# A nanobody interface on a YtkA-like domain

The starting design is a 118-residue nanobody that lays its three binding loops across the strands of its target, a YtkA-like domain-containing protein from Staphylococcaceae.

Target sequence: MGIIAGCSNEEEPAEMNHDHASEDEVRSLEVDLEVPETAASGETVEFTAHVHSNGEDVPDADSVMFEVLQGEESLEKIEAEHDENGNYTIEHAFDEAGTYTVISHVDAFQLHTMPQKDITVE

Starting nanobody: QVQLVESGGGMVQPGGSLRLSCAASGFFIRFYHLSWVRRAPGKGPEWVSTIWYDGSRKNYADSVKGRFTISRDNAKNTLYLQMNSLKPEDTALYYCAAGQNPYVFEHWGQGTQVTVSS

A model of the two together, with the target as the first chain:
Amino acid sequence: MGIIAGCSNEEEPAEMNHDHASEDEVRSLEVDLEVPETAASGETVEFTAHVHSNGEDVPDADSVMFEVLQGEESLEKIEAEHDENGNYTIEHAFDEAGTYTVISHVDAFQLHTMPQKDITVE
Amino acid sequence: QVQLVESGGGMVQPGGSLRLSCAASGFFIRFYHLSWVRRAPGKGPEWVSTIWYDGSRKNYADSVKGRFTISRDNAKNTLYLQMNSLKPEDTALYYCAAGQNPYVFEHWGQGTQVTVSS
Repeated sequence: MGIIAGCSNEEEPAEMNHDHASEDEVRSLEVDLEVPETAASGETVEFTAHVHSNGEDVPDADSVMFEVLQGEESLEKIEAEHDENGNYTIEHAFDEAGTYTVISHVDAFQLHTMPQKDITVE
Repeated sequence: QVQLVESGGGMVQPGGSLRLSCAASGFFIRFYHLSWVRRAPGKGPEWVSTIWYDGSRKNYADSVKGRFTISRDNAKNTLYLQMNSLKPEDTALYYCAAGQNPYVFEHWGQGTQVTVSS
């Protein structure tokens, strides 16, 4: 979690319009995205999204989709199914060298969490 | 270098309108949920509105619902807040913020002042 220059506080003001995912406590949706930092052209690599909420694995997310981009251009969108322990994994190979961005779009509990990482392909 | 820069604030009479803009650089807003947060003199921050990364969902604080409209133009990398029927209690420093989920804000601007008074 970062702070942009000119704003002095880490503030979390949005709970009033949070969807009704939790009647007793605020429901979180956290995603740990694993993408290799580098790969060779043609090498099969894995993308994994570990989906968890309030300390618990989420094996039944509504949707987990990996989006692969180069710059602003969306190249592929790949749906993933639950493997185990809240992990959603796909295999992917890049045919051409370059720097790509991988975003995991996760929907659950009427929330959307979309961490991203870059991968350099040689 | 990620940057959010708000503009469009100013002085306006009660009942007036203003349109705020927030220009982003160093990142693409299409990959972020965006929010407006305001801070009135002597008070803590108050969430105003959020728009999801693809524009599919917009949420408003009860105090502004029906008067304010959030929008985004991903091609111009810009967030907007149309503020109508302004009241003295809307006087505040207005910040835009960006996050990878709709309730955690990772990037913040420096704010633009809105003053509503006779």

Numbering is sequential along each chain and follows no antibody scheme. All structures are predicted, and every judgement of binding is computed from them rather than measured.

The binder's CDR1 reaches target Leu69, Glu72, Ile103 and His112, while CDR2 and CDR3 gather around the target stretch from Gln110 to Pro115. Framework residues and the end of CDR3 meet the target's N-terminal segment. Each variant is built on, and compared with, the best design so far.

## The aromatic face of CDR1 and CDR2

The first variant combines Phe31Ser and Tyr53Gln. Binder Phe31 rests on target Leu69 and Ile103, and binder Tyr53 on target His105, His112 and Met114. Predicted binding is greatly diminished, and no reliable pose emerges. Smaller polar groups probably cannot replace the rings' packing, though the two effects cannot be separated.

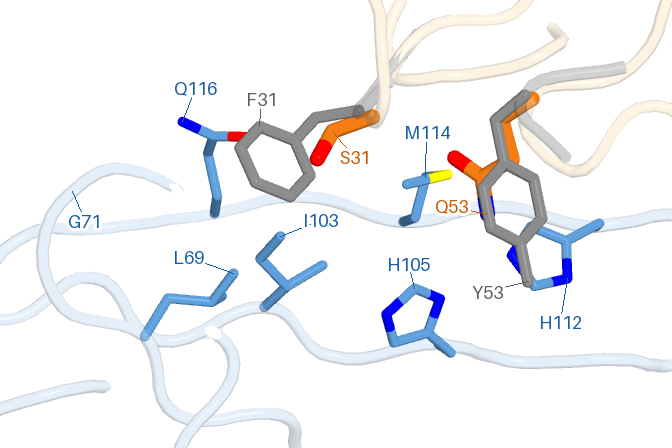
Phe31Ser and Tyr53Gln laid onto the earlier pose, with old side chains gray, new ones orange, and target residues, including Ile103 and His112, blue. These views use one predicted model apiece and draw its polar contacts as dashes; some don't hold up in repeat predictions, and the text doesn't count them.

His33Tyr enlarges a binder residue that lies against target His112 and hydrogen-bonds to its backbone. Owing to this substitution, the modelled complex weakens sharply. Its arrangement becomes uncertain, perhaps because the longer tyrosine cannot make that bond in the same space.

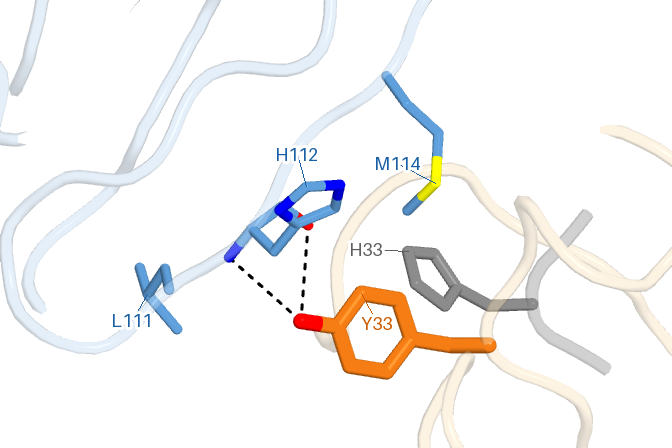
His33Tyr beside target Leu111, His112 and Met114.

## CDR3 and its surroundings

His107Tyr alters a binder position with no consistent target contact. The predicted verdict on binding is steady. The pose moves, but tyrosine also finds no lasting partner, and the substitution is not kept.

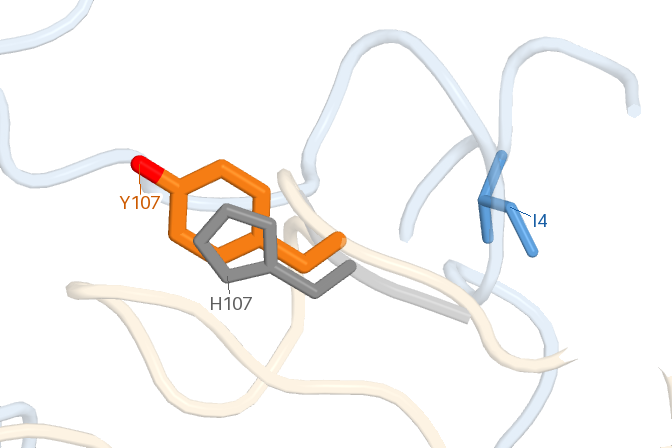
His107Tyr with target Ile4.

Asn101His replaces the binder side chain that sits against target Thr113. It can be thought of as a downgrade to predicted binding. The nanobody can no longer be placed with confidence, which suggests that a ring is too bulky here.

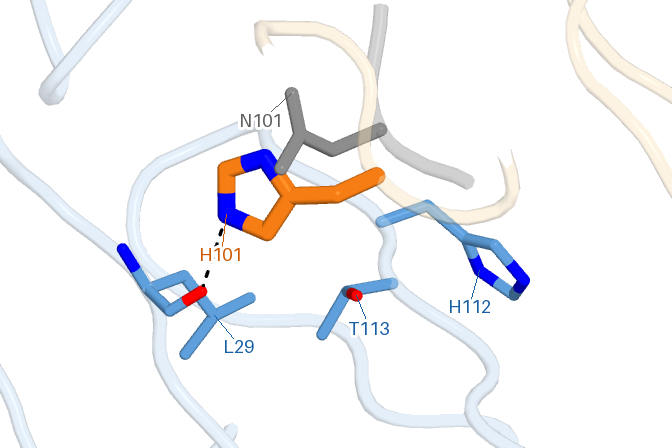
Asn101His near target Leu29, His112 and Thr113.

Here Tyr103Phe is examined, in which the original binder tyrosine touches target Leu111 and hydrogen-bonds to the backbone of target Leu29. Computed binding is essentially unaffected. In a shifted pose, phenylalanine keeps the packing without the bond, so the hydroxyl appears dispensable. The starting design remains the best so far.

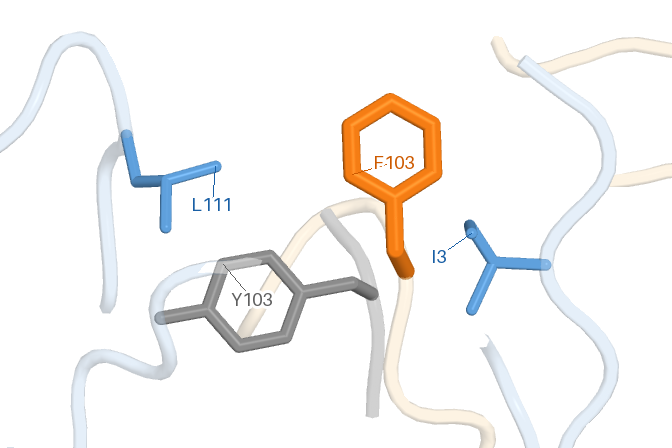
Tyr103Phe with target Ile3 and Leu111, the old binder laid onto the new pose.

Tyr103Val removes both the ring that meets target Leu111 and the hydroxyl. With this substitution, the complex is predicted to hold about as well as before. The binder repositions and valine only grazes target Ile4, implying that this design depends little on the ring. Tyrosine is retained.

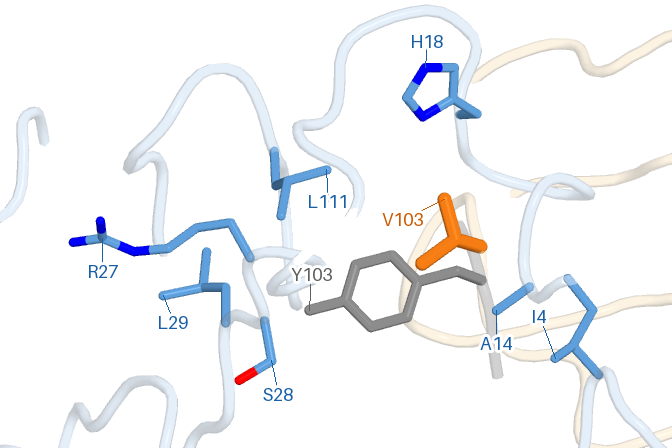
Tyr103Val with target Ile4, Leu29 and Leu111.

The next variant pairs Tyr53Val with His107Val. The binder's tyrosine covers target His105, His112 and Met114, whereas its histidine has no regular partner. The computed verdict is much worse binding, with no dependable pose. Loss of the tyrosine is the likelier cause, since position 107 has already tolerated a change.

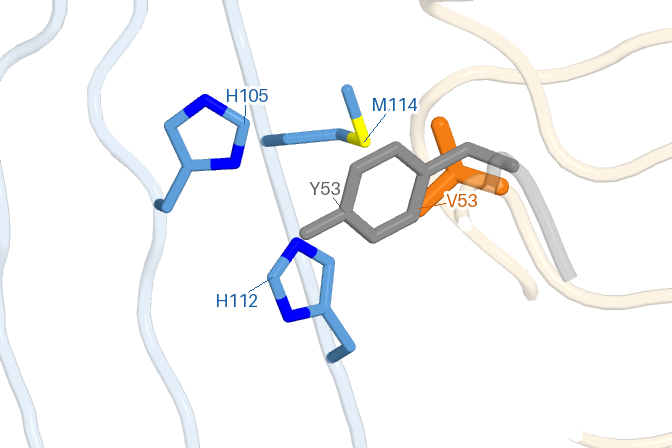
Tyr53Val laid onto the earlier pose, near target His105, His112 and Met114.

Val104Thr changes a binder residue whose backbone hydrogen-bonds to target Glu12. It is best regarded as neutral for predicted binding, and is not adopted. As the pose adjusts, threonine holds no stable contact and binder His33 gains one with target Met114. The bond to Glu12 may be unimportant, or its loss may be offset.

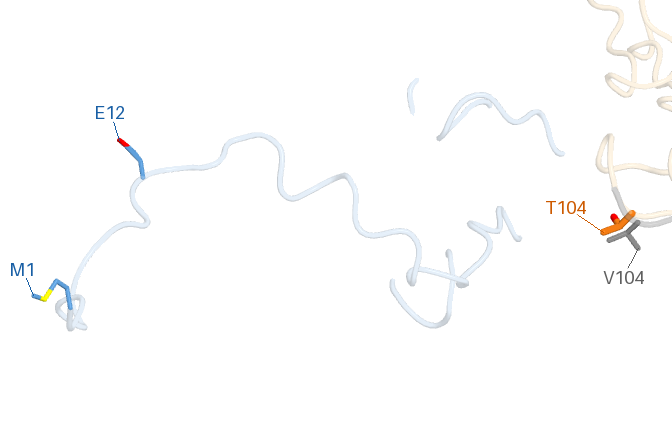
Val104Thr with target Met1 and Glu12.

Gln100Asn and Tyr103Gly are examined together. Binder Gln100 leans on target Met114 and Pro115 and shares a backbone-to-backbone hydrogen bond with the former, while binder Tyr103 engages target Leu29 and Leu111. Modelled binding is little affected, and neither substitution is kept. In the altered pose, asparagine preserves the bond and packing with Met114 but loses Pro115, and glycine just brushes target Ile3. Binder His33 and Pro102 gain packing against target Met114 and Thr113, respectively. The backbone at position 100 may matter more than its side chain.

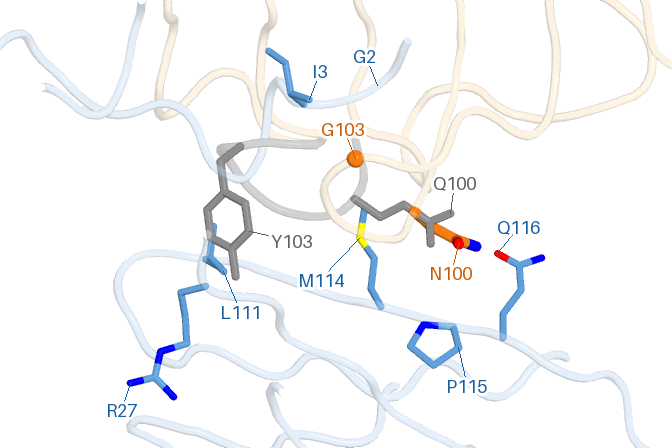
Gln100Asn and Tyr103Gly with target Ile3, Leu111, Met114 and Pro115.

Pro102Arg replaces a binder proline that only skims target Leu111 and His112. Owing to the change, the predicted complex weakens greatly and has no well-defined pose. Such light contacts do not explain the result; proline may hold the loop in shape, or arginine may not fit.

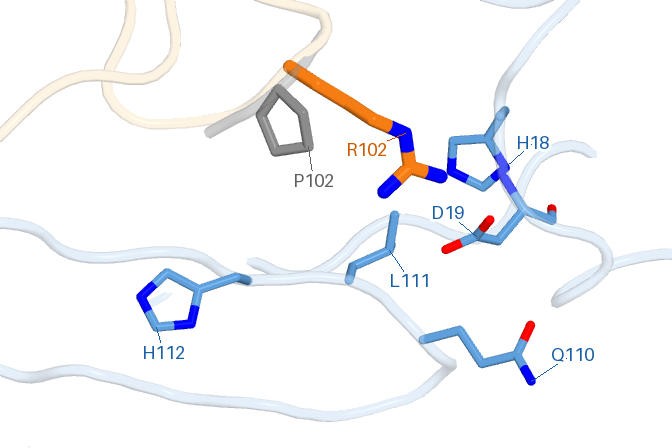
Pro102Arg laid onto the earlier pose, near target Gln110, Leu111 and His112.

Asn101Ser shortens the binder side chain lying against target Thr113. The predicted verdict is greatly improved binding, and this variant becomes the best design so far. The pose shifts, and serine both touches Thr113 and hydrogen-bonds to it. Its small size plausibly lets the hydroxyl come close to the strand without crowding it.

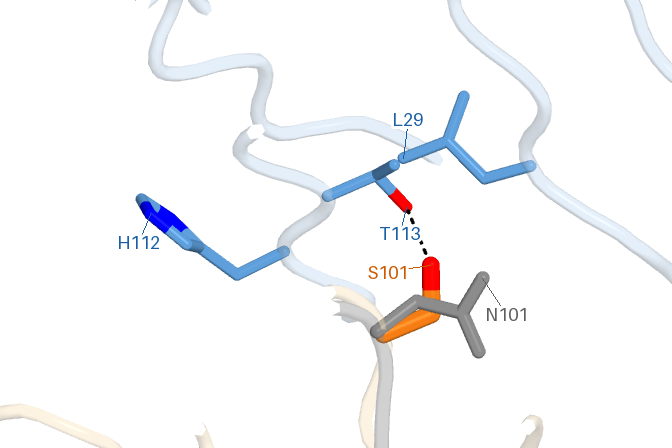
Asn101Ser near target Leu29, His112 and Thr113.

## Contacts across the target's strands

With Ser101 carried forward, the binder receives Tyr53Thr and Asn59Val. The tyrosine still lies across target His105, His112 and Met114, and the asparagine has no persistent contact. The pair amounts to a severe downgrade in computed binding, leaving the pose unresolved. Every replacement of Tyr53 accompanies a large loss, which points to a need for its broad ring, although none is made alone.

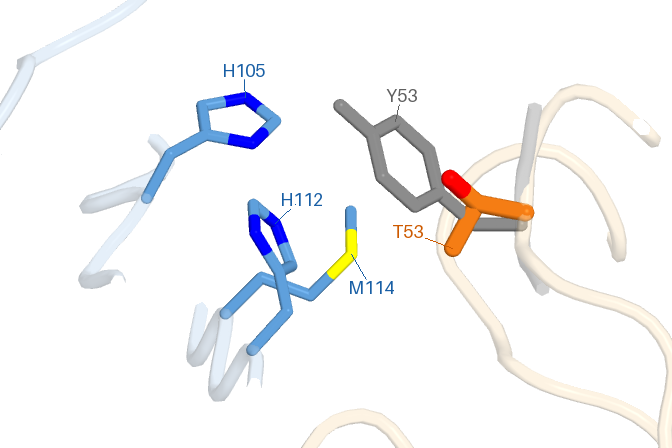
Tyr53Thr laid onto the earlier pose, near target His105, His112 and Met114.

Here Ser101Gln is examined, lengthening the binder residue that hydrogen-bonds to target Thr113. Expected binding is sharply diminished, and no trustworthy pose is found. Glutamine can also form hydrogen bonds, so polarity seems insufficient. Limited space would explain why serine outperforms asparagine while histidine and glutamine fare poorly.

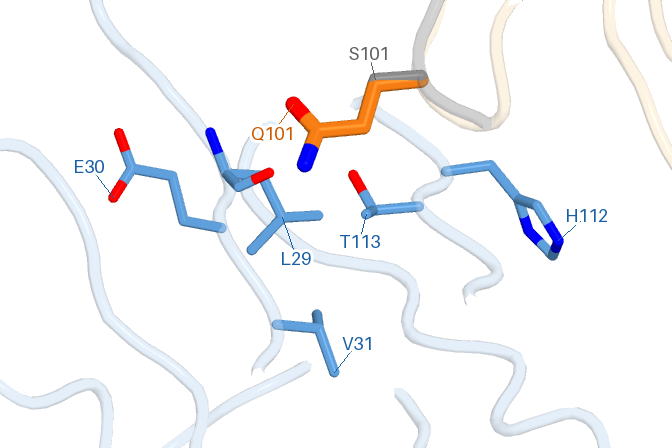
Ser101Gln laid onto the earlier pose, near target Leu29, Val31 and Thr113.

Phe31Trp enlarges the binder ring resting on target Leu69 and Ile103. With this substitution, the modelled complex stays about as strong as before. Tryptophan keeps both contacts in a shifted pose and adds target Glu67, but the extra surface apparently brings no net benefit. Phenylalanine stays in the best design so far.

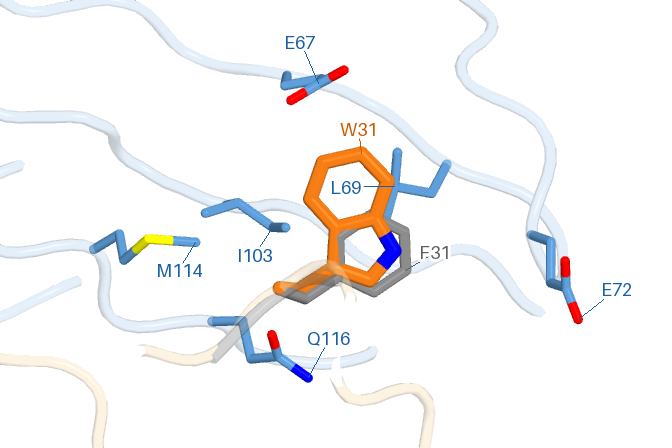
Phe31Trp with target Glu67, Leu69 and Ile103, the old binder laid onto the new pose.

Tyr103Met puts a flexible chain in place of the binder ring, which now contacts target Leu111 without the earlier hydrogen bond. The verdict on predicted binding is worse. The pose changes, and methionine settles against target Pro13 instead. Because valine and glycine are tolerated before Ser101 is introduced, loss of the ring is an incomplete explanation. It may matter more in this background, or methionine may favor a poorer arrangement.

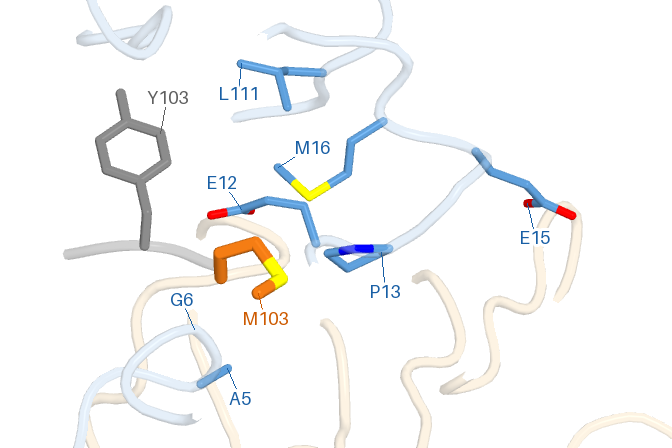
Tyr103Met with target Pro13, Met16 and Leu111.

## CDR1 and the target's Gly71–Glu72 loop

Phe31Leu and Gln100Ala come together. Binder Phe31 contacts target Leu69 and Ile103, while binder Gln100 touches target Met114 and Pro115 and pairs with the Met114 backbone. The combination can be thought of as an upgrade to predicted binding, and both substitutions join Ser101 in the best design so far.

Leucine keeps the contact with target Ile103, and alanine keeps only the backbone bond. In the new pose, binder Arg30 forms a salt bridge with target Glu67, binder Phe28 reaches target Gly71, and binder His33 meets target Met114. The smaller side chains may let their neighbors settle more closely, but neither substitution can take the credit alone.

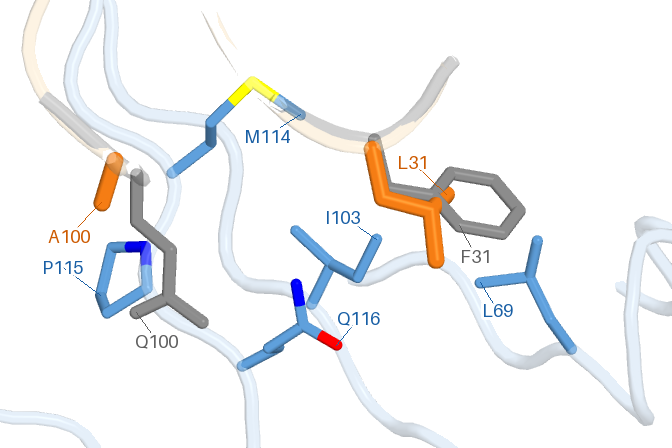
Gln100Ala and Phe31Leu with target Ile103, Met114 and Pro115, the old binder laid onto the new pose.

Phe28Tyr and Asn59Ile are examined next. Binder Phe28 lies over target Gly71 and Glu72, and binder Asn59 has no settled partner. Computed binding is largely unaffected, and the pair is not carried forward. Although the pose moves, tyrosine covers the same loop and isoleucine makes no lasting contact, suggesting that either ring serves at position 28.

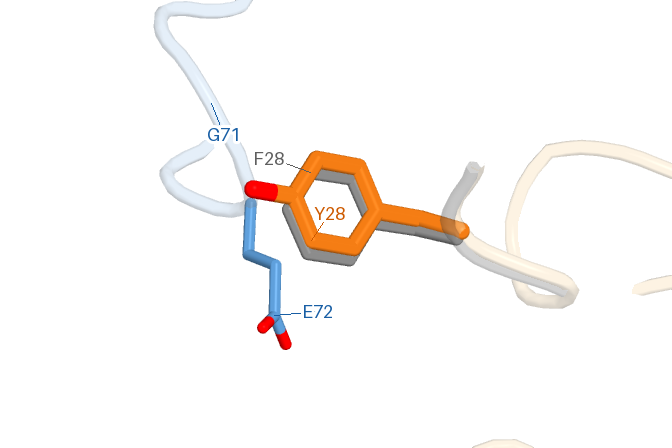
Phe28Tyr with target Gly71 and Glu72, the old binder laid onto the new pose.

Phe28Leu and Tyr32Gly remove the binder ring over target Gly71 and Glu72 and another that lightly meets target Met114 and Gln116. Owing to the pair, the complex is predicted to weaken. In the shifted pose, leucine reaches only Glu72, glycine scarcely meets Met114, and binder Tyr103 loses target Leu111. Reduced coverage of the target loop and a more flexible CDR1 could both contribute.

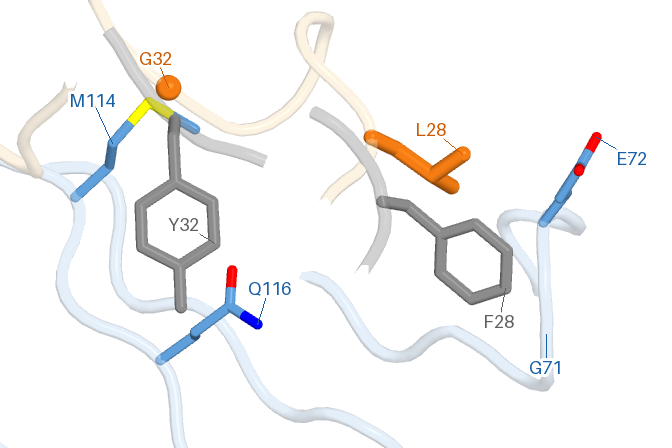
Phe28Leu and Tyr32Gly with target Gly71, Glu72, Met114 and Gln116.

Phe28Thr changes only the binder residue covering target Gly71 and Glu72. The modelled verdict is worsened binding. Threonine makes just glancing contact with Glu72, and binder Tyr103 meets target Met16 as the pose moves. A flat ring probably suits the exposed backbone around a glycine better than a short, branched side chain does.

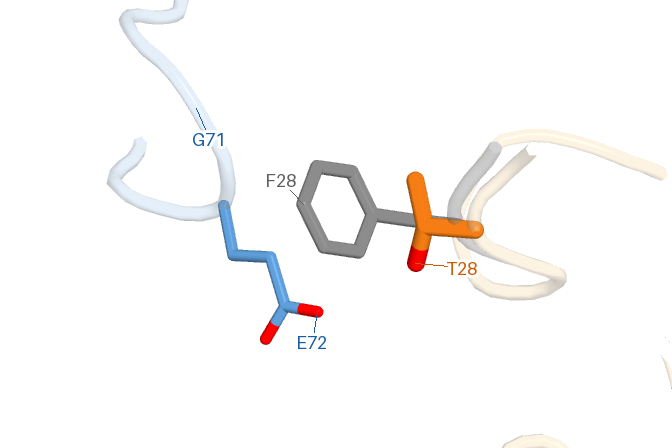
Phe28Thr with target Gly71 and Glu72.

## The interface as a whole

The best design overall carries Phe31Leu, Gln100Ala and Asn101Ser. It is predicted to bind far better than the starting design, and its interface is modelled with confidence.

Final nanobody: QVQLVESGGGMVQPGGSLRLSCAASGFFIRLYHLSWVRRAPGKGPEWVSTIWYDGSRKNYADSVKGRFTISRDNAKNTLYLQMNSLKPEDTALYYCAAGASPYVFEHWGQGTQVTVSS

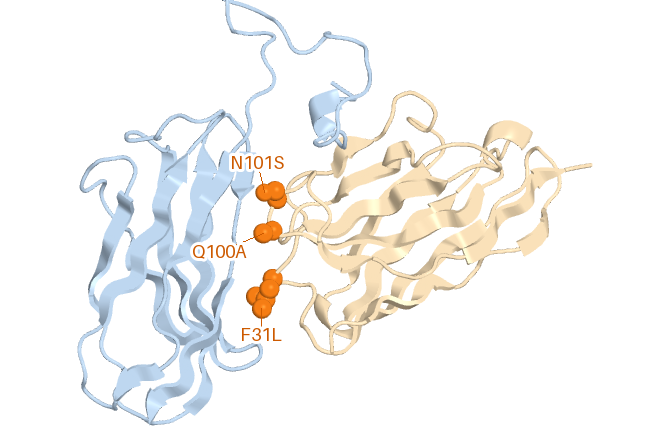
The final complex, with the target pale blue, the binder pale orange, and side chains that differ from the start as orange spheres.

The predictions favor a binder centered on the target stretch from Gln110 to Met114, with hydrogen bonds to its backbone and rings over its side chains. Binder Arg57, His33 and Ala100 bond to the backbone of target Gln110, His112 and Met114, respectively. Binder Trp52 and Tyr53 together cover target His105, Leu111, His112 and Met114, although the case for Trp52 and Arg57 rests on contacts alone. The clearest preference is for a small hydrogen-bonding side chain, serine, at binder position 101, facing target Thr113.

Around this center, the predictions favor an aromatic residue at binder position 28 over target Gly71 and Glu72. They also favor the compact pairing of binder Leu31 and Ala100, which comes with a salt bridge from binder Arg30 to target Glu67. Binder position 103 is tolerant in the starting design, but no replacement tried improves on tyrosine.

The predictions argue against bulk at binder position 101, tyrosine at 33, arginine at 102, methionine at 103, and removal of the ring at 28 or, probably, 53. The substitutions tried at binder positions 59, 104 and 107 bring no predicted gain.